Design review of a minibinder against 7,8-dihydroneopterin aldolase

The target was 7,8-dihydroneopterin aldolase from unclassified Bacteroidota.

Target sequence: MGLIEIEDIEVFAYHGCTESEKIIGGNFIVDISYKYNSAKAEENDDITLAVNYQDITNIAREEMRQTSNLIEHVCKRIFDKIKLKYNKNISYLKVTISKKNPPVGGFVKNVKFTKEENI

Starting binder sequence: DLRYRRYKVSARRAARILRRLFRVGGRRLRASKEGDVLRFFLPTKRSDIYVIVVPAGDYYYFFLFERRRDDSQ

Co-folded model of the target and the binder:
Amino acid sequence: MGLIEIEDIEVFAYHGCTESEKIIGGNFIVDISYKYNSAKAEENDDITLAVNYQDITNIAREEMRQTSNLIEHVCKRIFDKIKLKYNKNISYLKVTISKKNPPVGGFVKNVKFTKEENI
Amino acid sequence: DLRYRRYKVSARRAARILRRLFRVGGRRLRASKEGDVLRFFLPTKRSDIYVIVVPAGDYYYFFLFERRRDDSQ
């Protein structure tokens, strides 16, 4: 089993419940980790034997372009789409959405939501 | 209550944000410039939104303030 970590996918998006978030937008980070049986890809140096992290990154970017009120909701959409496409190939999936500088009282750098499952 | 946040973005992103702000705000959007600093005020049905845009080298800082219209009483 091999672990792939896709870190710091930077996305500007309009997720949020406040008017300023919906109109002005904000910065988000998506982090994704997955495990798959990588032995054949390791042995053969063949991308067709891997679970391609470029495809998984593209799923995250596409879903982040569709506005949600809650980071939990967009996280679930990303998680479910990856799981649906790769459920026979991956044994672990973790998706984290970070909302940078959220509009809460005082200064808060990030609010994060993580969905994580053994598959 | 006044909700505050800030972030910085590239010039390309700043332009996209402001184009959307002008499109959404239309004739209700008030804008002014003092030196290199841009100030915006947008009253919506639910909120008053204030935006201050400050150049910072290759980036622009956005300072965002929002007061909900019905939160006060």
């Amino acid at each position: 089993m091999g672990l792939i970590e896709i870190e710091d996918i930077e996305v500007f998006a309009y997720h949020g419940c406040t008017e300023s978030e919906k109109i002005i937008g904000g910065n988000f980070i998506v982090d994704i980790s997955y495990k798959y049986n990588s032995a054949k890809a390791e042995e053969n140096d063949d991308i067709t034997l891997a679970v391609n992290y470029q495809d998984i990154t593209n799923i995250a970017r596409e879903e982040m372009r569709q506005t949600s009120n809650l980071i939990e909701h967009v996280c679930k959409r990303i998680f479910d789409k990856i799981k649906l496409k790769y459920n026979k190939n991956i044994s672990y999936l973790k998706v984290t959405i970070s909302k940078k500088n959220p509009p809460v009282g005082g200064f808060v750098k990030n609010v994060k939501f993580t969905k994580e499952e053994n598959i | 209550d006044l909700r505050y946040r800030r972030y910085k973005v590239s010039a390309r992103r700043a332009a996209r944000i402001l184009r959307r702000l002008f499109r959404v705000g239309g004739r209700r959007l008030r804008a002014s410039k003092e030196g290199d600093v841009l100030r915006f005020f947008l009253p919506t049905k639910r909120s008053d939104i204030y935006v201050i845009v400050v150049p910072a080298g290759d980036y622009y800082y956005f300072f965002l303030f929002e007061r909900r219209r019905d939160d006060s009483q």

All structures and effects on binding described here were computed, and are presumably reasonable guesses rather than measurements.

In round 1, the binder edits Arg5Tyr/Tyr7Leu/Arg13Pro/Ala56Ile were predicted to destabilize the complex and were dropped. On strand 1, Tyr5 kept the arginine's hydrogen bonds to the target backbone but lost the one to the side chain of target Ser20. Leu7 gave up the tyrosine's bonds to the backbone of target Ile24 and Gly25. Pro13 lost contact with target Phe12 and may have strained helix 1, while position 56 stayed outside the interface. No single edit could be blamed.

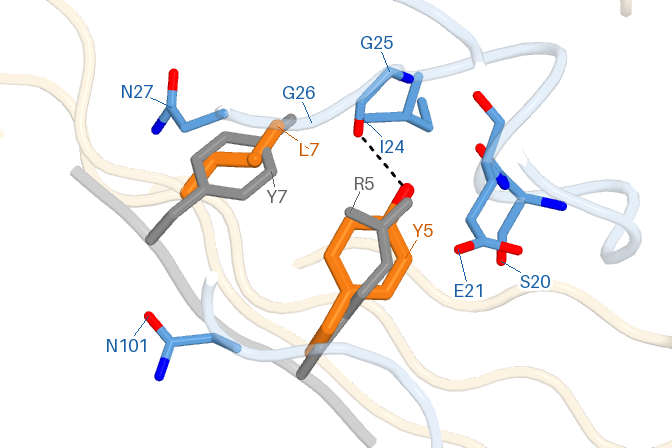
Arg5Tyr/Tyr7Leu, with old side chains in gray, new ones in orange and target residues, including Ser20, Glu21, Ile24 and Gly25, in blue. Only one of the repeated predictions is pictured each time, with dashes for its possible hydrogen bonds; the discussion ignores those that don't recur across predictions.

Round 2 tried Ser47Phe, which was predicted to destabilize the complex greatly. The serine, on strand 4, had only grazed target Glu19, and the variant could not be placed reliably on the target. A bulky ring may not have fitted beside that acidic side chain.

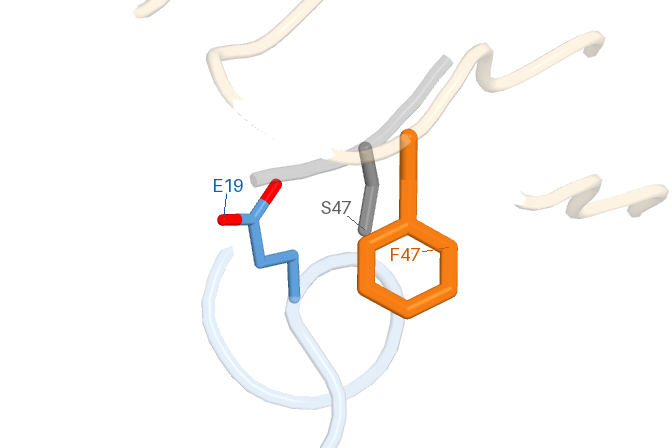
Ser47Phe beside target Glu19.

Arg13Asn, in round 3, was predicted to make the complex less stable. Both side chains lay against target Phe12, and binder Lys8 even gained a backbone hydrogen bond to target Asn27, so the contacts did not explain the result. The starting binder remained the best design so far.

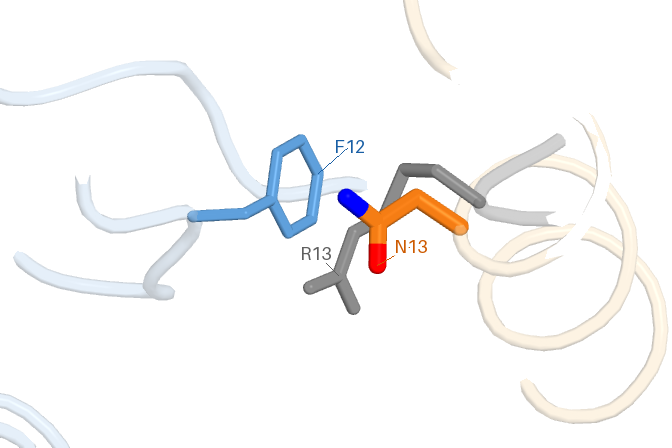
Arg13Asn beside target Phe12.

Round 4 brought Ile17Val, which was predicted to stabilize the complex and was carried forward. One methyl group smaller, this helix 1 residue still rested against target Phe12 and Ile24, while binder Tyr7 lost its hydrogen bond to the backbone of target Gly25. Valine may have fitted the hydrophobic patch more comfortably, though the contacts showed no clear gain.

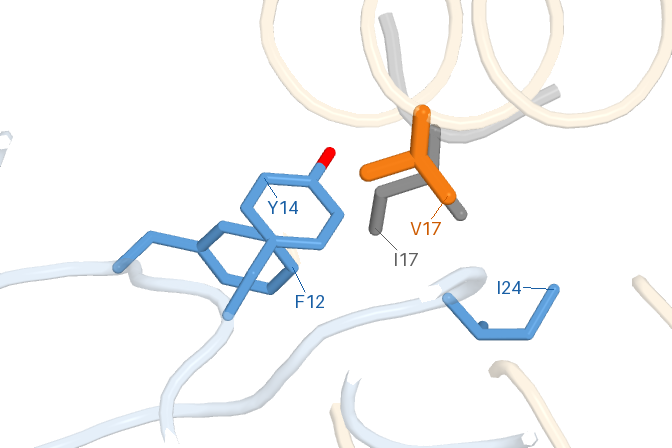
Ile17Val with target Phe12, Tyr14 and Ile24.

For Glu66Arg in round 5, the prediction was a large destabilization relative to the best design so far. From strand 5, the glutamate had hydrogen-bonded to the backbone of target Glu19 and Ser20 and to the Ser20 side chain. Arginine removed a like-charge pairing with target Glu19, yet no dependable binding arrangement emerged. The carboxylate's ability to accept hydrogen bonds probably outweighed the repulsion.

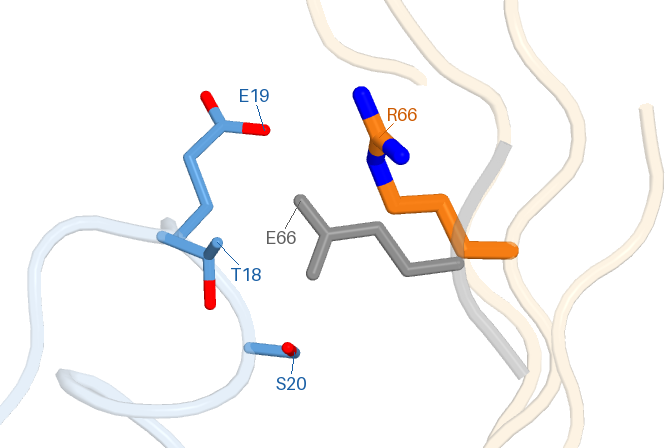
Glu66Arg with target Thr18, Glu19 and Ser20.

Val17Leu followed in round 6 and was predicted to destabilize the complex severely. Where valine had nestled against target Phe12 and Ile24, leucine left the binder's placement uncertain. Since the equally large isoleucine had been tolerated, shape seemed to matter: valine and isoleucine branch next to the backbone, leucine one carbon farther out. Val17 stayed.

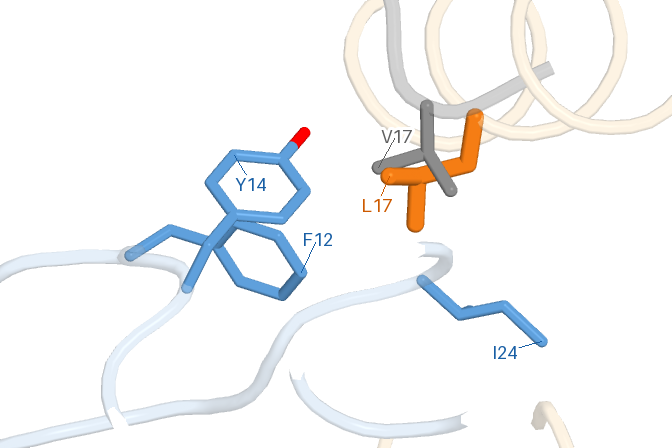
Val17Leu with target Phe12, Tyr14 and Ile24.

Round 7 combined Arg6Val/Tyr7Leu/Arg13Leu/Arg46Lys, which left predicted stability about the same and was not kept. Position 6 lost a backbone hydrogen bond to target Asn101. Leu7 retained contact with target Phe12 and Gly26 but not the bond to the backbone of target Ile24, and Leu13 still met target Phe12. In a binder loop, Lys46 settled more fully against target Glu19, while binder Arg20 gained a bond to the backbone of target Ile23. Gains and losses may have cancelled.

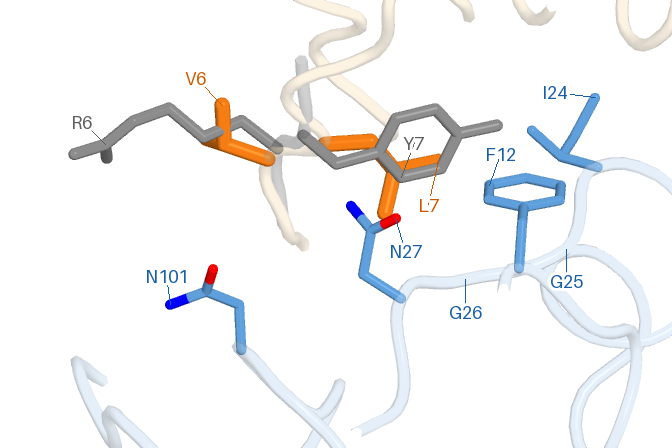
Arg6Val/Tyr7Leu with target residues including Phe12, Ile24, Gly26 and Asn101.

In round 8, Arg20Thr was predicted to destabilize the complex. Arginine had reached from helix 1 to lie against target Tyr14 and hydrogen-bond to the backbone of target Lys22. Threonine, apparently too short for either role, merely brushed target Ile23 and was set aside.

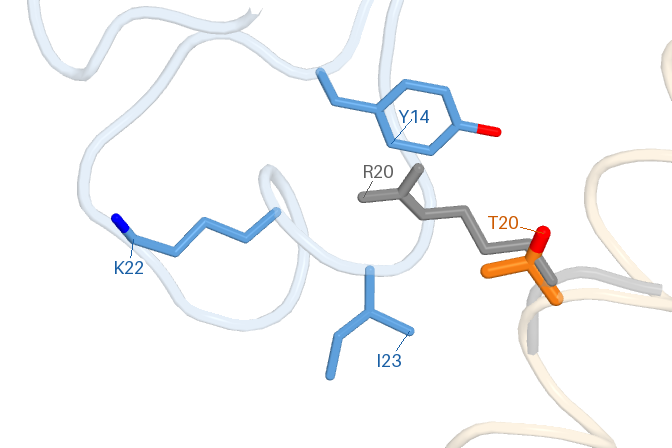
Arg20Thr with target Tyr14, Lys22 and Ile23.

Asp1Gly/Tyr7Leu/Phe22Arg/Arg68Pro, in round 9, was predicted to stabilize the complex, and all four edits joined Val17 in the best design so far. Only position 7 steadily touched the target, with leucine again keeping target Phe12 and Gly26 and giving up target Ile24 and Gly25. Binder Arg20 again gained a hydrogen bond to the backbone of target Ile23, while binder Glu66 lost its packing against target Ser20. The other three edits might have acted through the binder's fold, but the benefit could not be assigned to any of the four.

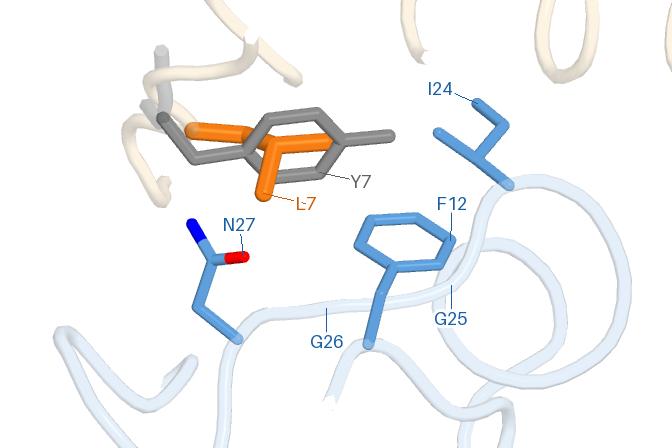
Tyr7Leu with target Phe12, Ile24, Gly25, Gly26 and Asn27.

Round 10 tested Leu21Phe/Val24Gln/Arg46His/Ile49Val, and a much less stable complex was predicted. On helix 1, Phe21 reached target Ile24, and Gln24 placed a polar side chain against target Ile23. His46 stayed on target Glu19, but Val49 on strand 4 only skimmed target Glu19 and Ser20, where isoleucine had sat snugly. Binder Leu42 and Thr44 gained contacts with target Ile23 and Glu19, respectively. Looser packing at 49 or polarity at 24 could have outweighed these additions, though neither was tested alone.

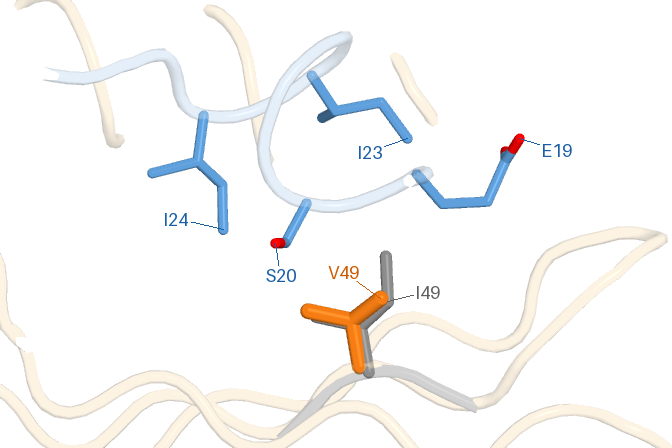
Ile49Val with target Glu19, Ser20, Ile23 and Ile24.

With Leu42Asp in round 11, the complex was predicted to be strongly destabilized. The strand 3 leucine had lightly touched target Ile23, whereas aspartate met target Glu19 and hydrogen-bonded to target Ser20 as the binder shifted. Binder Arg5 lost its hold on target Ser20 and Glu21 and bonded to the backbone of target Asn101. New contacts from binder Tyr4 to target Phe107 and binder Leu21 to target Ile23 did not compensate. The added carboxylate may have competed for the serine and drawn the binder out of position.

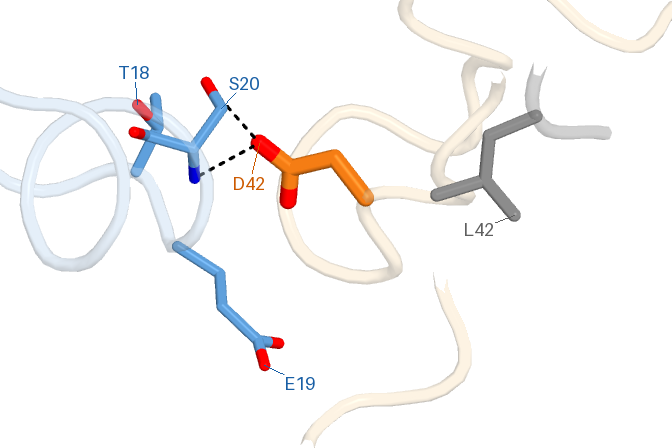
Leu42Asp with target Thr18, Glu19 and Ser20, the old binder laid onto the new pose.

Round 12 introduced Arg5Met/Leu7Ile/Arg20Gly/Leu64Trp, predicted to destabilize the complex sharply. No trustworthy placement was found, so only the old contacts offered clues. Methionine and glycine could not replace the arginines' hydrogen bonds to target Ser20, Lys22, Ile23 and Gly25. Isoleucine changed the shape presented to target Phe12, and tryptophan on strand 5 may have crowded target Ile24. These effects could not be separated.

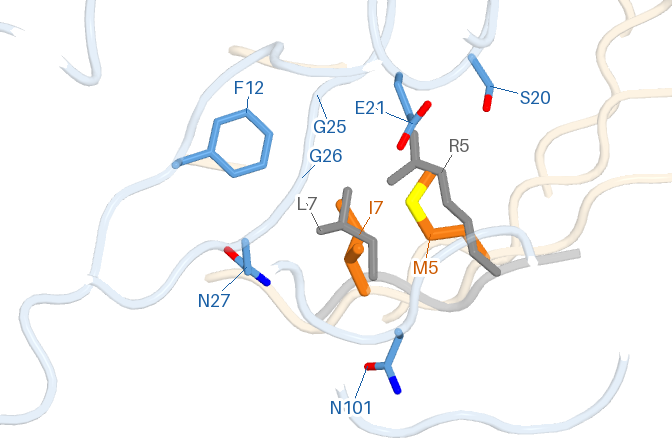
Arg5Met/Leu7Ile laid onto the earlier design's pose, with target residues including Phe12, Ser20, Glu21 and Gly25.

Arg3Ala/Leu7Tyr/Lys8Arg/Arg46Tyr made little difference to predicted stability in round 13 and was not adopted. Ala3 lost the arginine's contact with target Thr18, while the restored Tyr7 regained its hydrogen bond to the backbone of target Ile24. Arg8 kept the bond to target Asn27, as expected of one made through the binder's backbone. Tyr46 still leaned on target Glu19, and binder Glu66 recovered its packing against target Ser20.

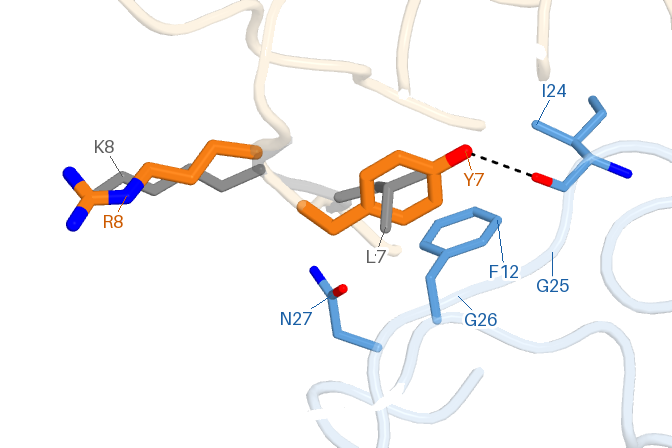
Leu7Tyr/Lys8Arg with target Phe12, Ile24, Gly25, Gly26 and Asn27.

In round 14, Phe40Leu was predicted to destabilize the complex greatly. The strand 3 phenylalanine had made no lasting target contact, yet without it the binder had no convincing position on the target. The ring may have supported the fold that presented the binding surface.

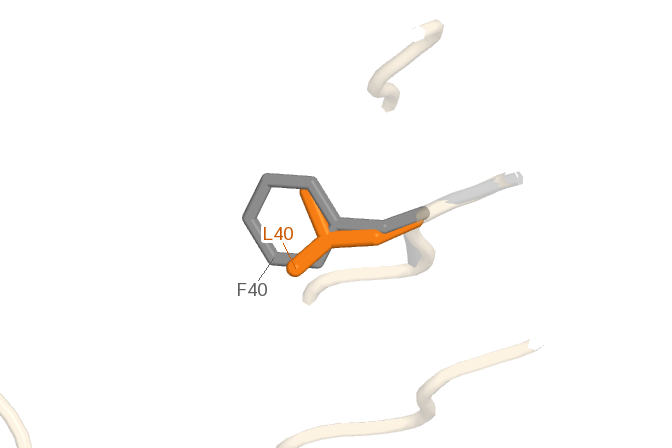
Phe40Leu, with the variant laid onto the earlier design's pose.

Round 15 tried Arg13Phe, and predicted stability fell. Like arginine, the ring lay against target Phe12, so the contacts gave no explanation. With asparagine also unfavorable and leucine tolerated among other edits, the position may have preferred a flexible aliphatic stretch beside the target's ring.

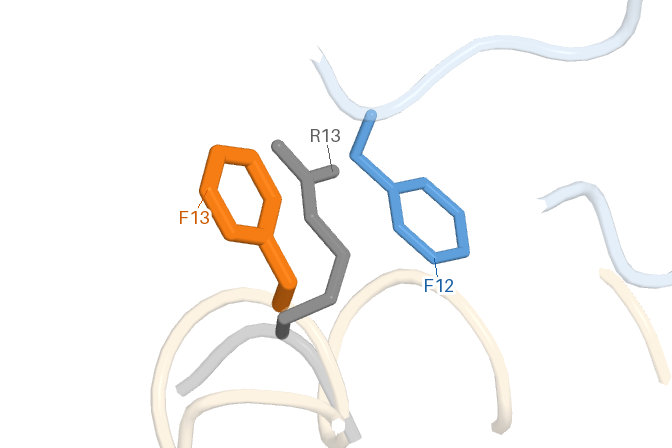
Arg13Phe beside target Phe12.

Ala11Arg, in round 16, was predicted to leave the complex about as stable as before and was not retained. Neither residue made steady contact with the target, suggesting that this side of helix 1 faced away from it.

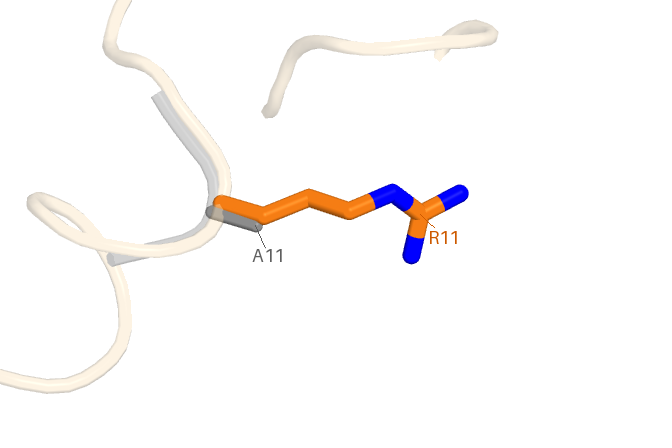
Ala11Arg on the binder.

The best design overall came from round 9. It carried Asp1Gly/Tyr7Leu/Ile17Val/Phe22Arg/Arg68Pro and was predicted to form a more stable complex than the starting binder, with a confidently modelled interface.

Final binder sequence: GLRYRRLKVSARRAARVLRRLRRVGGRRLRASKEGDVLRFFLPTKRSDIYVIVVPAGDYYYFFLFERPRDDSQ

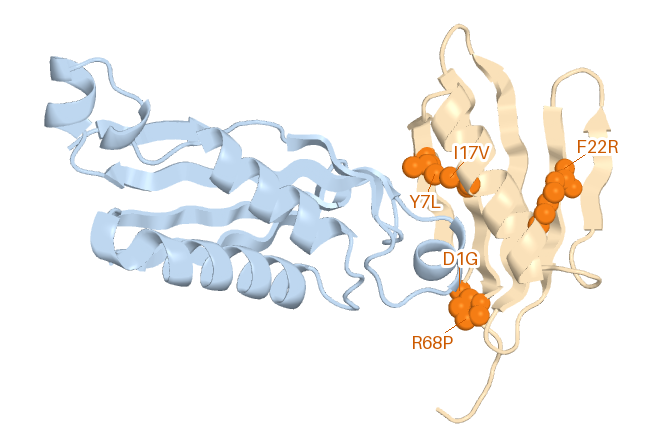
The whole final complex, with the target in pale blue, the binder in pale orange and side chains that differ from the start as orange spheres.

Overall, the predictions favored a binder that hydrogen-bonded to the target backbone between Glu19 and Gly25 and to the side chain of target Ser20. Long donors at binder Arg5 and Arg20 and an acceptor at Glu66 supplied those bonds, while the backbone of binder Lys8 held target Asn27. Around target Phe12, Ile23 and Ile24, the favored binder offered a small, beta-branched valine at 17, leucine or tyrosine at 7 and arginine at 13, supported by the nonpolar Val9, Val24 and Leu64. Beside target Glu19, it kept a small Ser47 and a close-fitting Ile49, while position 46 appeared more forgiving.

On the binder, the predictions argued against leucine at 17, asparagine or phenylalanine at 13, a short side chain at 20, an acid at 42, a bulky ring at 47 and charge reversal at 66. They also favored keeping Phe40, although it lay outside the interface.